# Editing a minibinder against Immunity protein 50

The target is Immunity protein 50 from Bacillota, possibly a single domain of it, and the binder is a helical protein of 92 residues.

Target sequence: MINLNAPILPWVGIGGLSLHSHISNYYPLLVNEDVQAKLLGKFLIRYEINESVDLWFNLMNGKLFKITALNKYRGMLFGKIRIGMHINEVLSIEPSFEYDDFEEVYCSSKGIYIETNPVNETVMWISVFVRESENQDFEDGNW

Starting binder sequence: SELLDKADEYVEENGDEHIDGVMEFVKAGDDEAAGLLWKAGPAIAREYLREAVEADDDLDDDEKEKQFRAALREVNRGFKEKLRARQRELAQ

This is the structural model for those sequences.
């Protein structure tokens, strides 16, 4: 189901999985005893699929709003940026990334978050998300 | 502020033990495990600080968010300072 070599596509998806898709499309994947789930407050749930991806759903509308590529993921962002790359190389390739010292993530207006390993300053996790996640009414599910 | 004091106390009480654990993975050459463990410390602190600030009925939502962000930055800074100190010791 998850393609670890698929390109990382901002606003669209990771692993061949599509943002905005409904959680009901994933029940065979998600009701697996090897999949860990964490409820985050009342309306967000994160499913942890081994060390490959995290899938984040908004329970108010059932939609996949964020996908995070983890340490086993091999597909690239923009054909050049991958898990394990030094952050300085990333910034050379894509200068739109700016560091947010509150969330400790590199953010780009192109719809990407990158988290680094502070031990060696390499890319640890890459996330894509829906544009609606920044709306005031995101939590209501009216998107 | 009171929340900043809690942040400083949290780092003082928990930071050395946490970073000692991180450094065991670094010494074993497992930077990936070290990074995963490192992130757990601030993540747990984040939940502690969130609960503490939400319990303060004298603050409105904007002030709660401001104090929470400042406190979390202080925790993040404290954990990172401990990590960098241990890395310098190892490099000697």
């Amino acid at each position: 189901m998850i393609n670890l070599n698929a390109p990382i596509l901002p606003w669209v998806g990771i692993g061949g999985l599509s943002l905005h898709s409904h959680i009901s499309n994933y029940y065979p994947l998600l009701v697996n005893e090897d999949v860990q789930a964490k409820l985050l407050g009342k309306f967000l749930i994160r499913y942890e699929i081994n060390e490959s991806v995290d899938l984040w759903f908004n329970l108010m509308n059932g939609k996949l709003f964020k996908i995070t590529a983890l340490n086993k993921y091999r597909g690239m962002l923009f054909g050049k940026i991958r898990i394990g790359m030094h952050i300085n190389e990333v910034l050379s390739i894509e200068p739109s990334f700016e560091y947010d010292d509150f969330e400790e993530v590199y953010c780009s207006s192109k719809g990407i978050y990158i988290e680094t390993n502070p031990v060696n300053e390499t890319v640890m996790w890459i996330s894509v998300f829906v544009r609606e996640s920044e709306n005031q009414d995101f939590e209501d599910g009216n998107w | 502020s009171e929340l900043l004091d809690k942040a400083d106390e949290y780092v003082e009480e928990n930071g050395d033990e946490h970073i000692d654990g991180v450094m065991e993975f670094v010494k074993a050459g497992d930077d990936e495990a070290a990074g995963l463990l490192w992130k757990a410390g601030p993540a747990i602190a984040r939940e502690y600080l969130r609960e503490a600030v939400e319990a303060d009925d004298d603050l409105d939502d904007d002030e709660k968010e401001k104090q929470f962000r400042a406190a979390l930055r202080e925790v993040n800074r404290g954990f990172k300072e401990k990590l960098r100190a241990r890395q310098r010791e190892l490099a000697q």

The target's site combined strands and loops. One region held an acidic stretch, D101, E103 and E104, around the aromatic F102. Another ran from T116 to W125, with a loop presenting nonpolar P118 and V119 between N117 and N120, followed by E121 and M124 on a strand. The binder's second and third helices supplied most of the contacts, while its first helix reached V119.

All structures and binding effects described here were computed, not measured. Each variant was compared with the baseline, the best design up to that point. Edits always refer to binder residues.

## 1. G35->A/N76->R

The predicted effect of G35->A/N76->R was negative. On helix 2, G35 had only grazed the target's N117, V119 and M124, while N76 on helix 3 had rested against the target's E104. The edits added a methyl group at the first position and a long cationic side chain at the second. The variant could not be placed reliably on the target, so contacts did not explain the setback. The starting design remained the baseline.

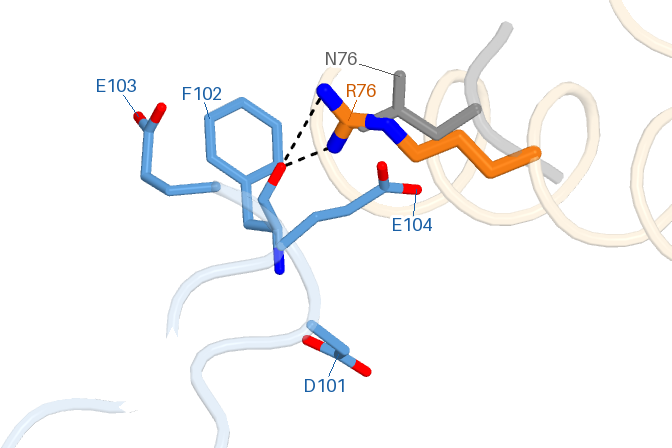
N76->R beside the target's D101, F102, E103 and E104, with the old side chain gray, the new one orange and target residues blue. Each close-up shows one of several predicted models, with close polar atoms joined by dashes; a bond that most other predictions lack is treated as absent in the text.

## 2. D31->A/R46->H

D31->A/R46->H was predicted to be severely damaging. D31 on helix 2 had hydrogen-bonded to the target's N120, and through its backbone to N117, while touching V119. Farther along, R46 had formed a salt bridge with the target's E103. Alanine has no side-chain hydrogen-bonding group, and histidine is shorter than arginine and mostly neutral. Either loss could have mattered, but the variant's placement was too uncertain to tell.

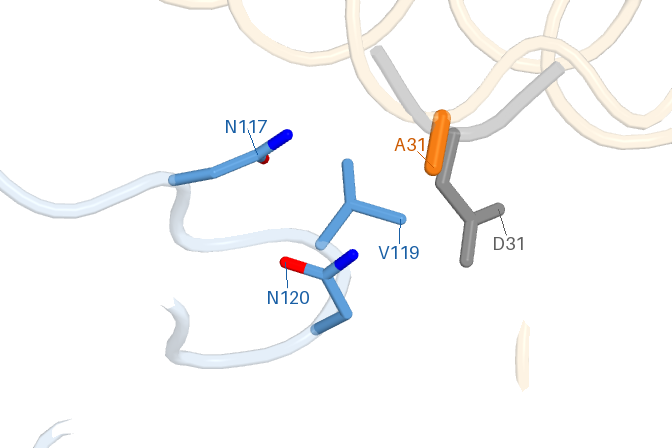
D31->A with the target's N117, V119 and N120.

## 3. K39->Y/D61->E

With K39->Y/D61->E, predicted binding improved. K39 on helix 2 had paired with the target's E115, hydrogen-bonded to the T116 backbone and lain against M124 and W125. Tyrosine gave up the salt bridge and the M124 contact, but kept the T116 bond and W125 contact and reached P118. The binder's N76 also gained hydrogen bonds to the target's E104 and D101 backbone.

An aromatic ring with a polar tip plausibly suited this mix of nonpolar surface and exposed backbone. Position 61 on helix 3 made no lasting target contact with either side chain, although its contribution was not tested separately. Both edits entered the baseline.

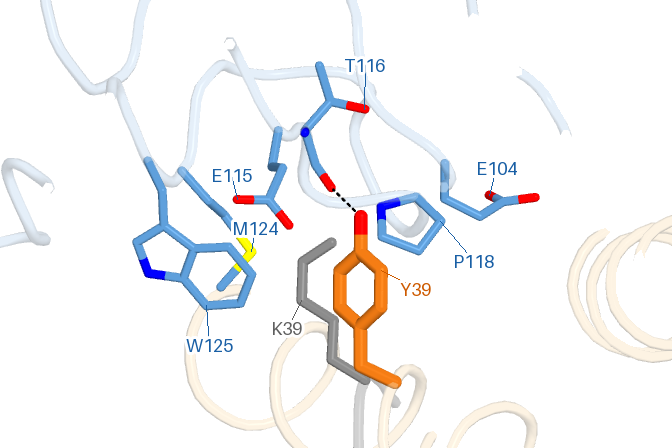
K39->Y among the target's E115, T116, P118, M124 and W125.

## 4. V22->E/E65->L

V22->E/E65->L was expected to hurt substantially. V22 on helix 1 had only brushed the target's V119, and E65 on helix 3 had been similarly marginal at F102. No dependable complex emerged. A carboxylate in nonpolar surroundings might have disturbed the interface or the binder's own fold, but such faint original contacts left the cause open.

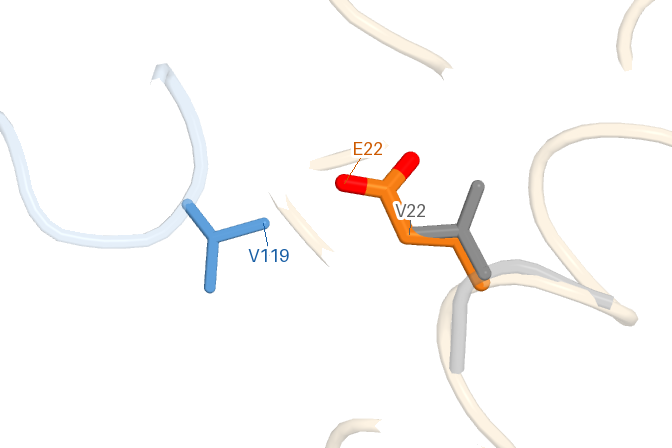
V22->E near the target's V119, overlaid on the baseline's pose.

## 5. G35->K/Q87->M

Predicted binding fell sharply with G35->K/Q87->M, and the binding geometry became uncertain. Lysine put a long, charged side chain where glycine had faced the target's N117, V119 and M124, possibly crowding them. On helix 3, methionine removed the amide through which Q87 had hydrogen-bonded to the target's V119 backbone.

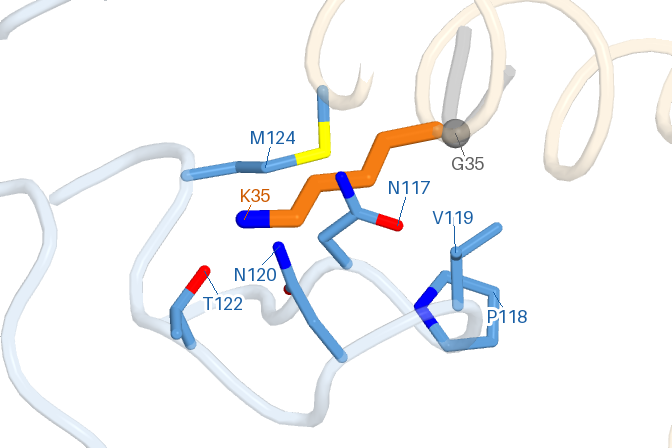
G35->K overlaid on the baseline's pose, near the target's N117, P118, V119 and M124.

## 6. R69->F/L83->S

For R69->F/L83->S, the predicted effect was strongly negative. Both positions lay on helix 3, R69 against the target's F102 and L83 against P118 and V119. Phenylalanine could in principle meet another aromatic ring, but small, polar serine would cover much less of the nonpolar loop than leucine. Without a trustworthy model of the complex, neither edit could be singled out.

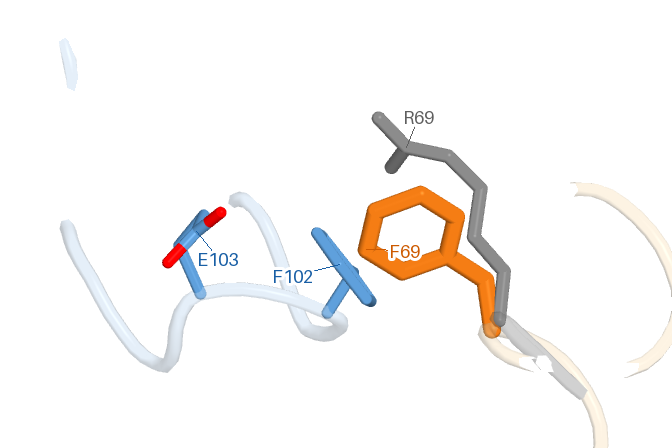
R69->F beside the target's F102 and E103, superimposed on the baseline's pose.

## 7. W38->Y/N76->R

W38->Y/N76->R was predicted to be advantageous. On helix 2, the smaller ring of Y38 preserved tryptophan's contact with the target's P118. R76 replaced asparagine's hydrogen bonds to D101 and E104 with a salt bridge to E103 and a hydrogen bond to the F102 backbone, while lying against F102 and E104. The binder's Y39 also reached M124. In exchange, its F68 left F102, R73 stopped nestling against D101, and K80 lost a hydrogen bond to the target's Y99.

Arginine's reach and charge seemed well matched to this acidic stretch. However, the same edit had been part of the unfavorable variant 1, so any benefit apparently depended on its context. Both edits were carried forward.

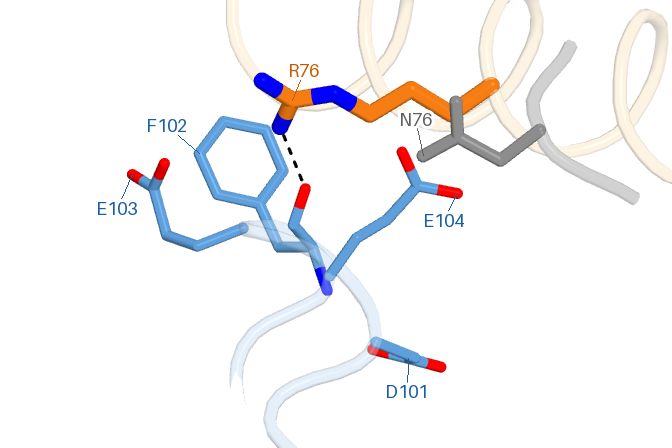
N76->R alongside the target's D101, F102, E103 and E104.

## 8. G35->L/R84->A

G35->L/R84->A was expected to hurt badly, and no reliable arrangement was found. R84 on helix 3 had hydrogen-bonded to the target's P118 backbone and formed a salt bridge with E121, neither of which alanine's side chain could do. Leucine at position 35, like lysine before it, may also have been too large for the space beside the target's N117 and M124.

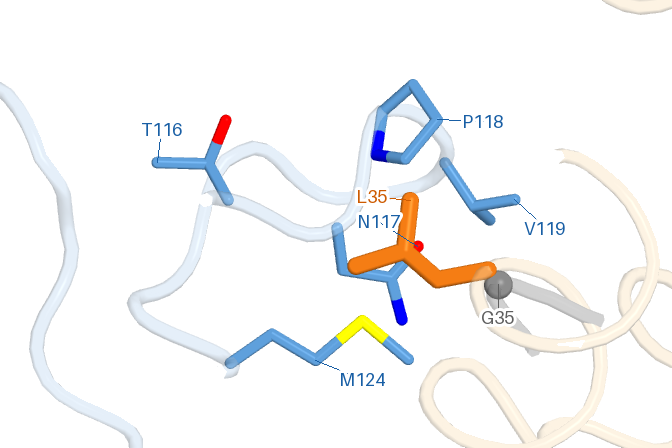
G35->L laid onto the baseline's pose, facing the target's N117, P118, V119 and M124.

## 9. E32->D/R46->P

E32->D/R46->P reduced predicted binding. E32 on helix 2 had touched and hydrogen-bonded to the target's N71. Aspartate, with the same charge but one less methylene, lost N71 and only skimmed N117, suggesting that reach mattered. R46 had only a slight contact with the target's E103 in this baseline, and proline made no persistent contact. Lacking a backbone NH, proline may also have strained the helix.

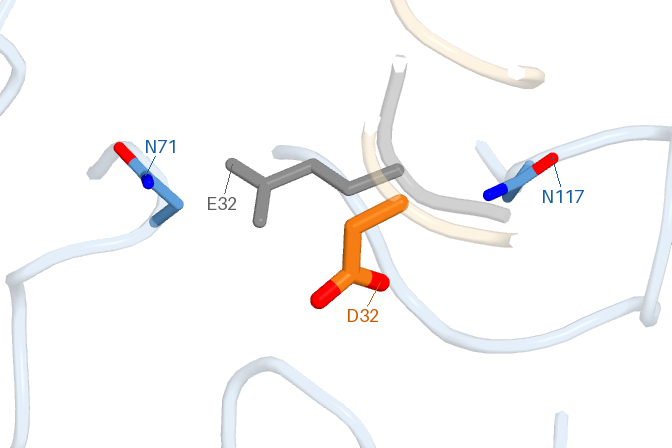
E32->D with the target's N71 and N117.

## 10. Y38->V/R73->L

Y38->V/R73->L was predicted to be tolerated, with binding about unchanged. Valine still touched the target's P118, so that contact did not require a ring. On helix 3, L73 lay against the target's D101 but lost arginine's salt bridge to it and its contact with F102. Elsewhere, the binder's Y39 traded W125 for E104, D31 slipped off V119, and L83 left P118. These losses carried no clear net cost, though the edits might have offset each other. The baseline stayed as it was.

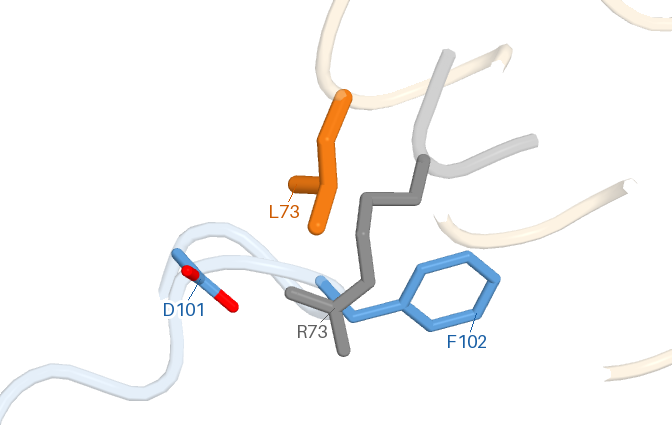
R73->L next to the target's D101 and F102.

## 11. Y38->F/Q87->Y

The predicted effect of Y38->F/Q87->Y was heavily negative, leaving no credible docked structure. Phenylalanine removed only the hydroxyl from the ring touching the target's P118. Tyrosine at position 87 replaced the flexible amide bonded to the target's V119 backbone with a bulky ring. Since position 38 had accommodated valine, suspicion fell more on position 87, without proof.

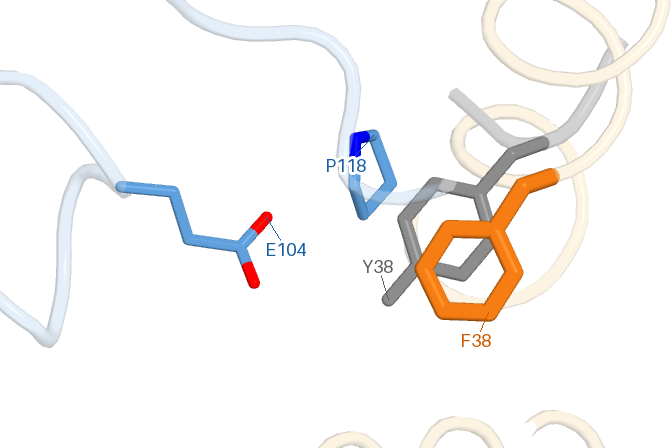
Y38->F with the target's E104 and P118.

## 12. V26->I/Y39->K

Predicted binding was greatly reduced by V26->I/Y39->K. Isoleucine enlarged the helix 1 residue touching the target's V119. Restoring lysine removed the ring that had spanned the target's P118, M124 and W125 while bonding to T116. The variant's position on the target was unresolved. The result fitted a preference for tyrosine, but lysine had been compatible with the starting interface, so crowding by I26 remained possible.

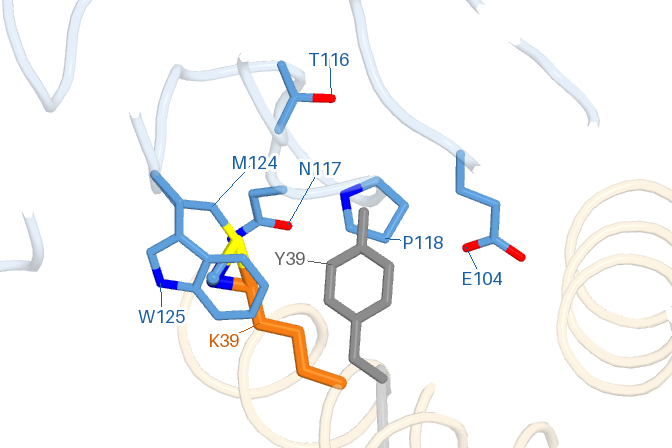
Y39->K amid the target's T116, P118, M124 and W125.

## 13. L72->Q/Q87->A

L72->Q/Q87->A was expected to hurt. On helix 3, polar glutamine lost the contact L72 had made with the target's F102, and A87 could not hydrogen-bond to the V119 backbone. The binder's R84 also lost its bond to the P118 backbone. The helix thus appeared to loosen at both regions of the site.

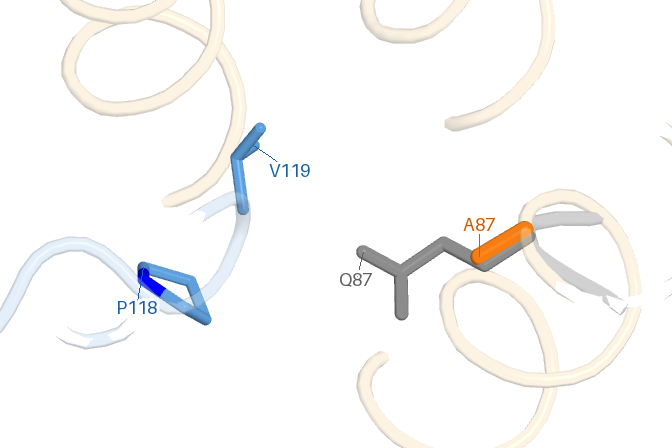
Q87->A near the target's P118 and V119.

## 14. Y39->T/R69->F

Y39->T/R69->F was predicted to be damaging. Threonine still touched the target's W125 but lost P118, M124 and the T116 hydrogen bond, probably because it was too short. F69 met the target's F102, as arginine had. The binder's L36 lost M124 and W125, D31 touched N120 instead of hydrogen-bonding to it, and L83 gained V119. Most of the visible loss therefore lay along helix 2.

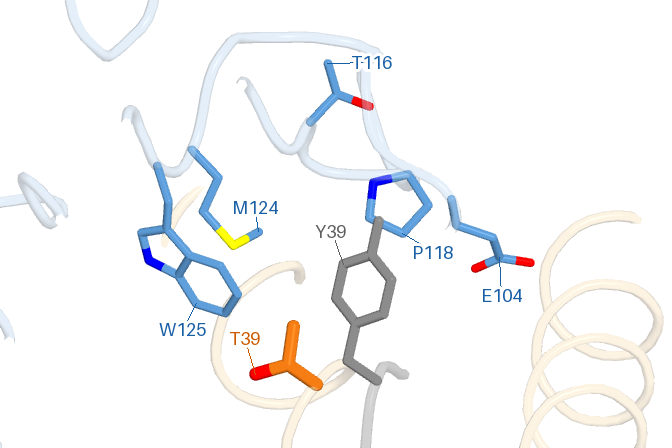
Y39->T with the target's T116, P118, M124 and W125.

## 15. R69->F/R84->W

With R69->F/R84->W, the predicted effect was markedly negative, and the complex could not be modelled with confidence. Tryptophan could not reproduce R84's salt bridge to the target's E121, and its rigid ring may have fitted poorly by the P118 backbone. F69 had retained contact with the target's F102 in variant 14, making position 84 the likelier problem, although no variant carrying F69 had fared well.

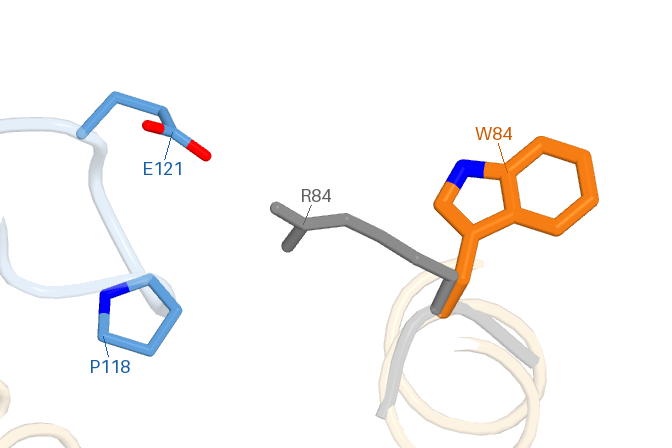
R84->W by the target's P118 and E121, placed on the baseline's pose.

## 16. R84->L/Q87->W

R84->L/Q87->W lowered predicted binding considerably. L84 made no sustained target contact, forfeiting the bonds to P118 and E121. W87 leaned on the target's V119 but no longer hydrogen-bonded to its backbone. The binder's Y39 also lost M124, and K80 lost its salt bridge to E104. Nonpolar bulk appeared to be a poor substitute for polar bonds along this loop.

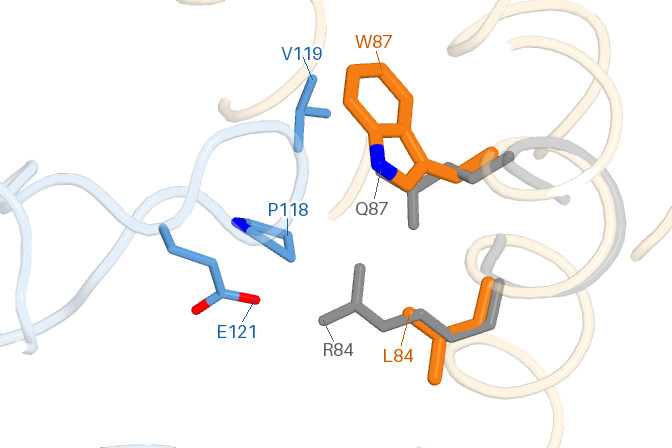
R84->L/Q87->W beside the target's P118, V119 and E121.

## 17. A34->E/Q87->K

A34->E/Q87->K was predicted to be highly damaging. A34 on helix 2 had sat at the fringe of the target's V119, so glutamate brought size and charge toward a nonpolar side chain. Lysine can donate hydrogen bonds, but differs from Q87 in length and charge and may not have suited the V119 backbone. No convincing binding mode was available to test either idea.

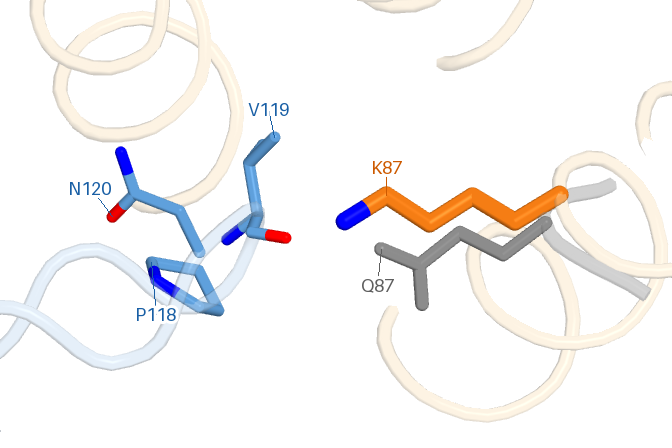
A34's partner edit Q87->K, overlaid on the baseline's pose near the target's P118, V119 and N120.

## 18. G35->A/P42->I

Predicted binding improved greatly with G35->A/P42->I. Where glycine had made only glancing contacts, alanine settled against the target's N117, P118 and M124. The binder's F68 regained F102 and R76 lay closer against E103, while Y39 lost M124. Position 42 on helix 2 had no stable target contact before or after.

The methyl group plausibly filled a small gap, and replacing both glycine and proline may have steadied the helix. A35 had also appeared in the unfavorable variant 1, so it could not take sole credit. Both edits were kept.

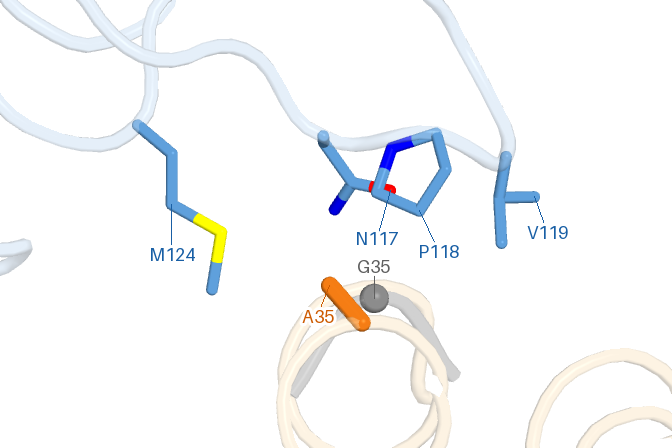
G35->A against the target's N117, P118, V119 and M124.

## What the target wants from a binder

The best design was variant 18, carrying G35->A/W38->Y/K39->Y/P42->I/D61->E/N76->R. Its interface was modelled with confidence, and its predicted binding was far better than that of the start.

Final binder sequence: SELLDKADEYVEENGDEHIDGVMEFVKAGDDEAAALLYYAGIAIAREYLREAVEADDDLDEDEKEKQFRAALREVRRGFKEKLRARQRELAQ

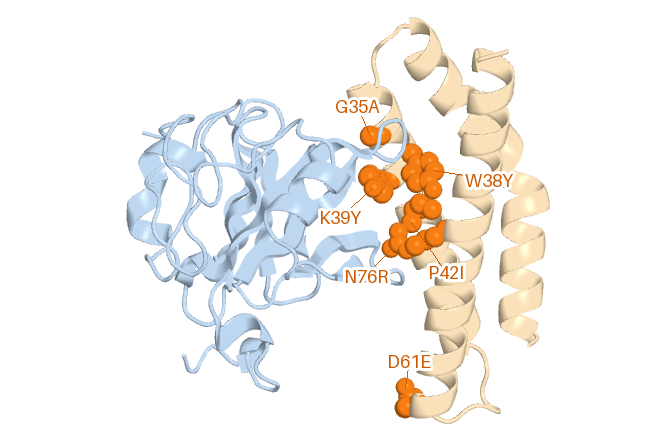
The final complex, with the target pale blue, the binder pale orange and side chains that differ from the start shown as orange spheres.

Because every variant paired edits, these preferences are inferences. Around the target's P118, V119, M124 and W125, the predictions favored close nonpolar contact from binder V26, A35, L36 and L83, with tyrosine at 39 also bonding to the T116 backbone. Alanine at 35 did well alongside isoleucine at 42, whereas position 38 accepted side chains of different sizes.

Around that patch, the predictions favored polar groups with the right reach: binder D31 for N117 and N120, E32 for N71, R84 for the P118 backbone and E121, and Q87 for the V119 backbone. At the acidic stretch, they favored R76 and R46, with F68, R69 and L72 against the target's F102. The charge at binder position 73 appeared less important.

The predictions argued against large side chains at 35, new acidic groups at 22 or 34, short or polar replacements at 72 and 83, and proline within helix 2. Most consistently, every variant that replaced R84 or Q87 was expected to bind less well.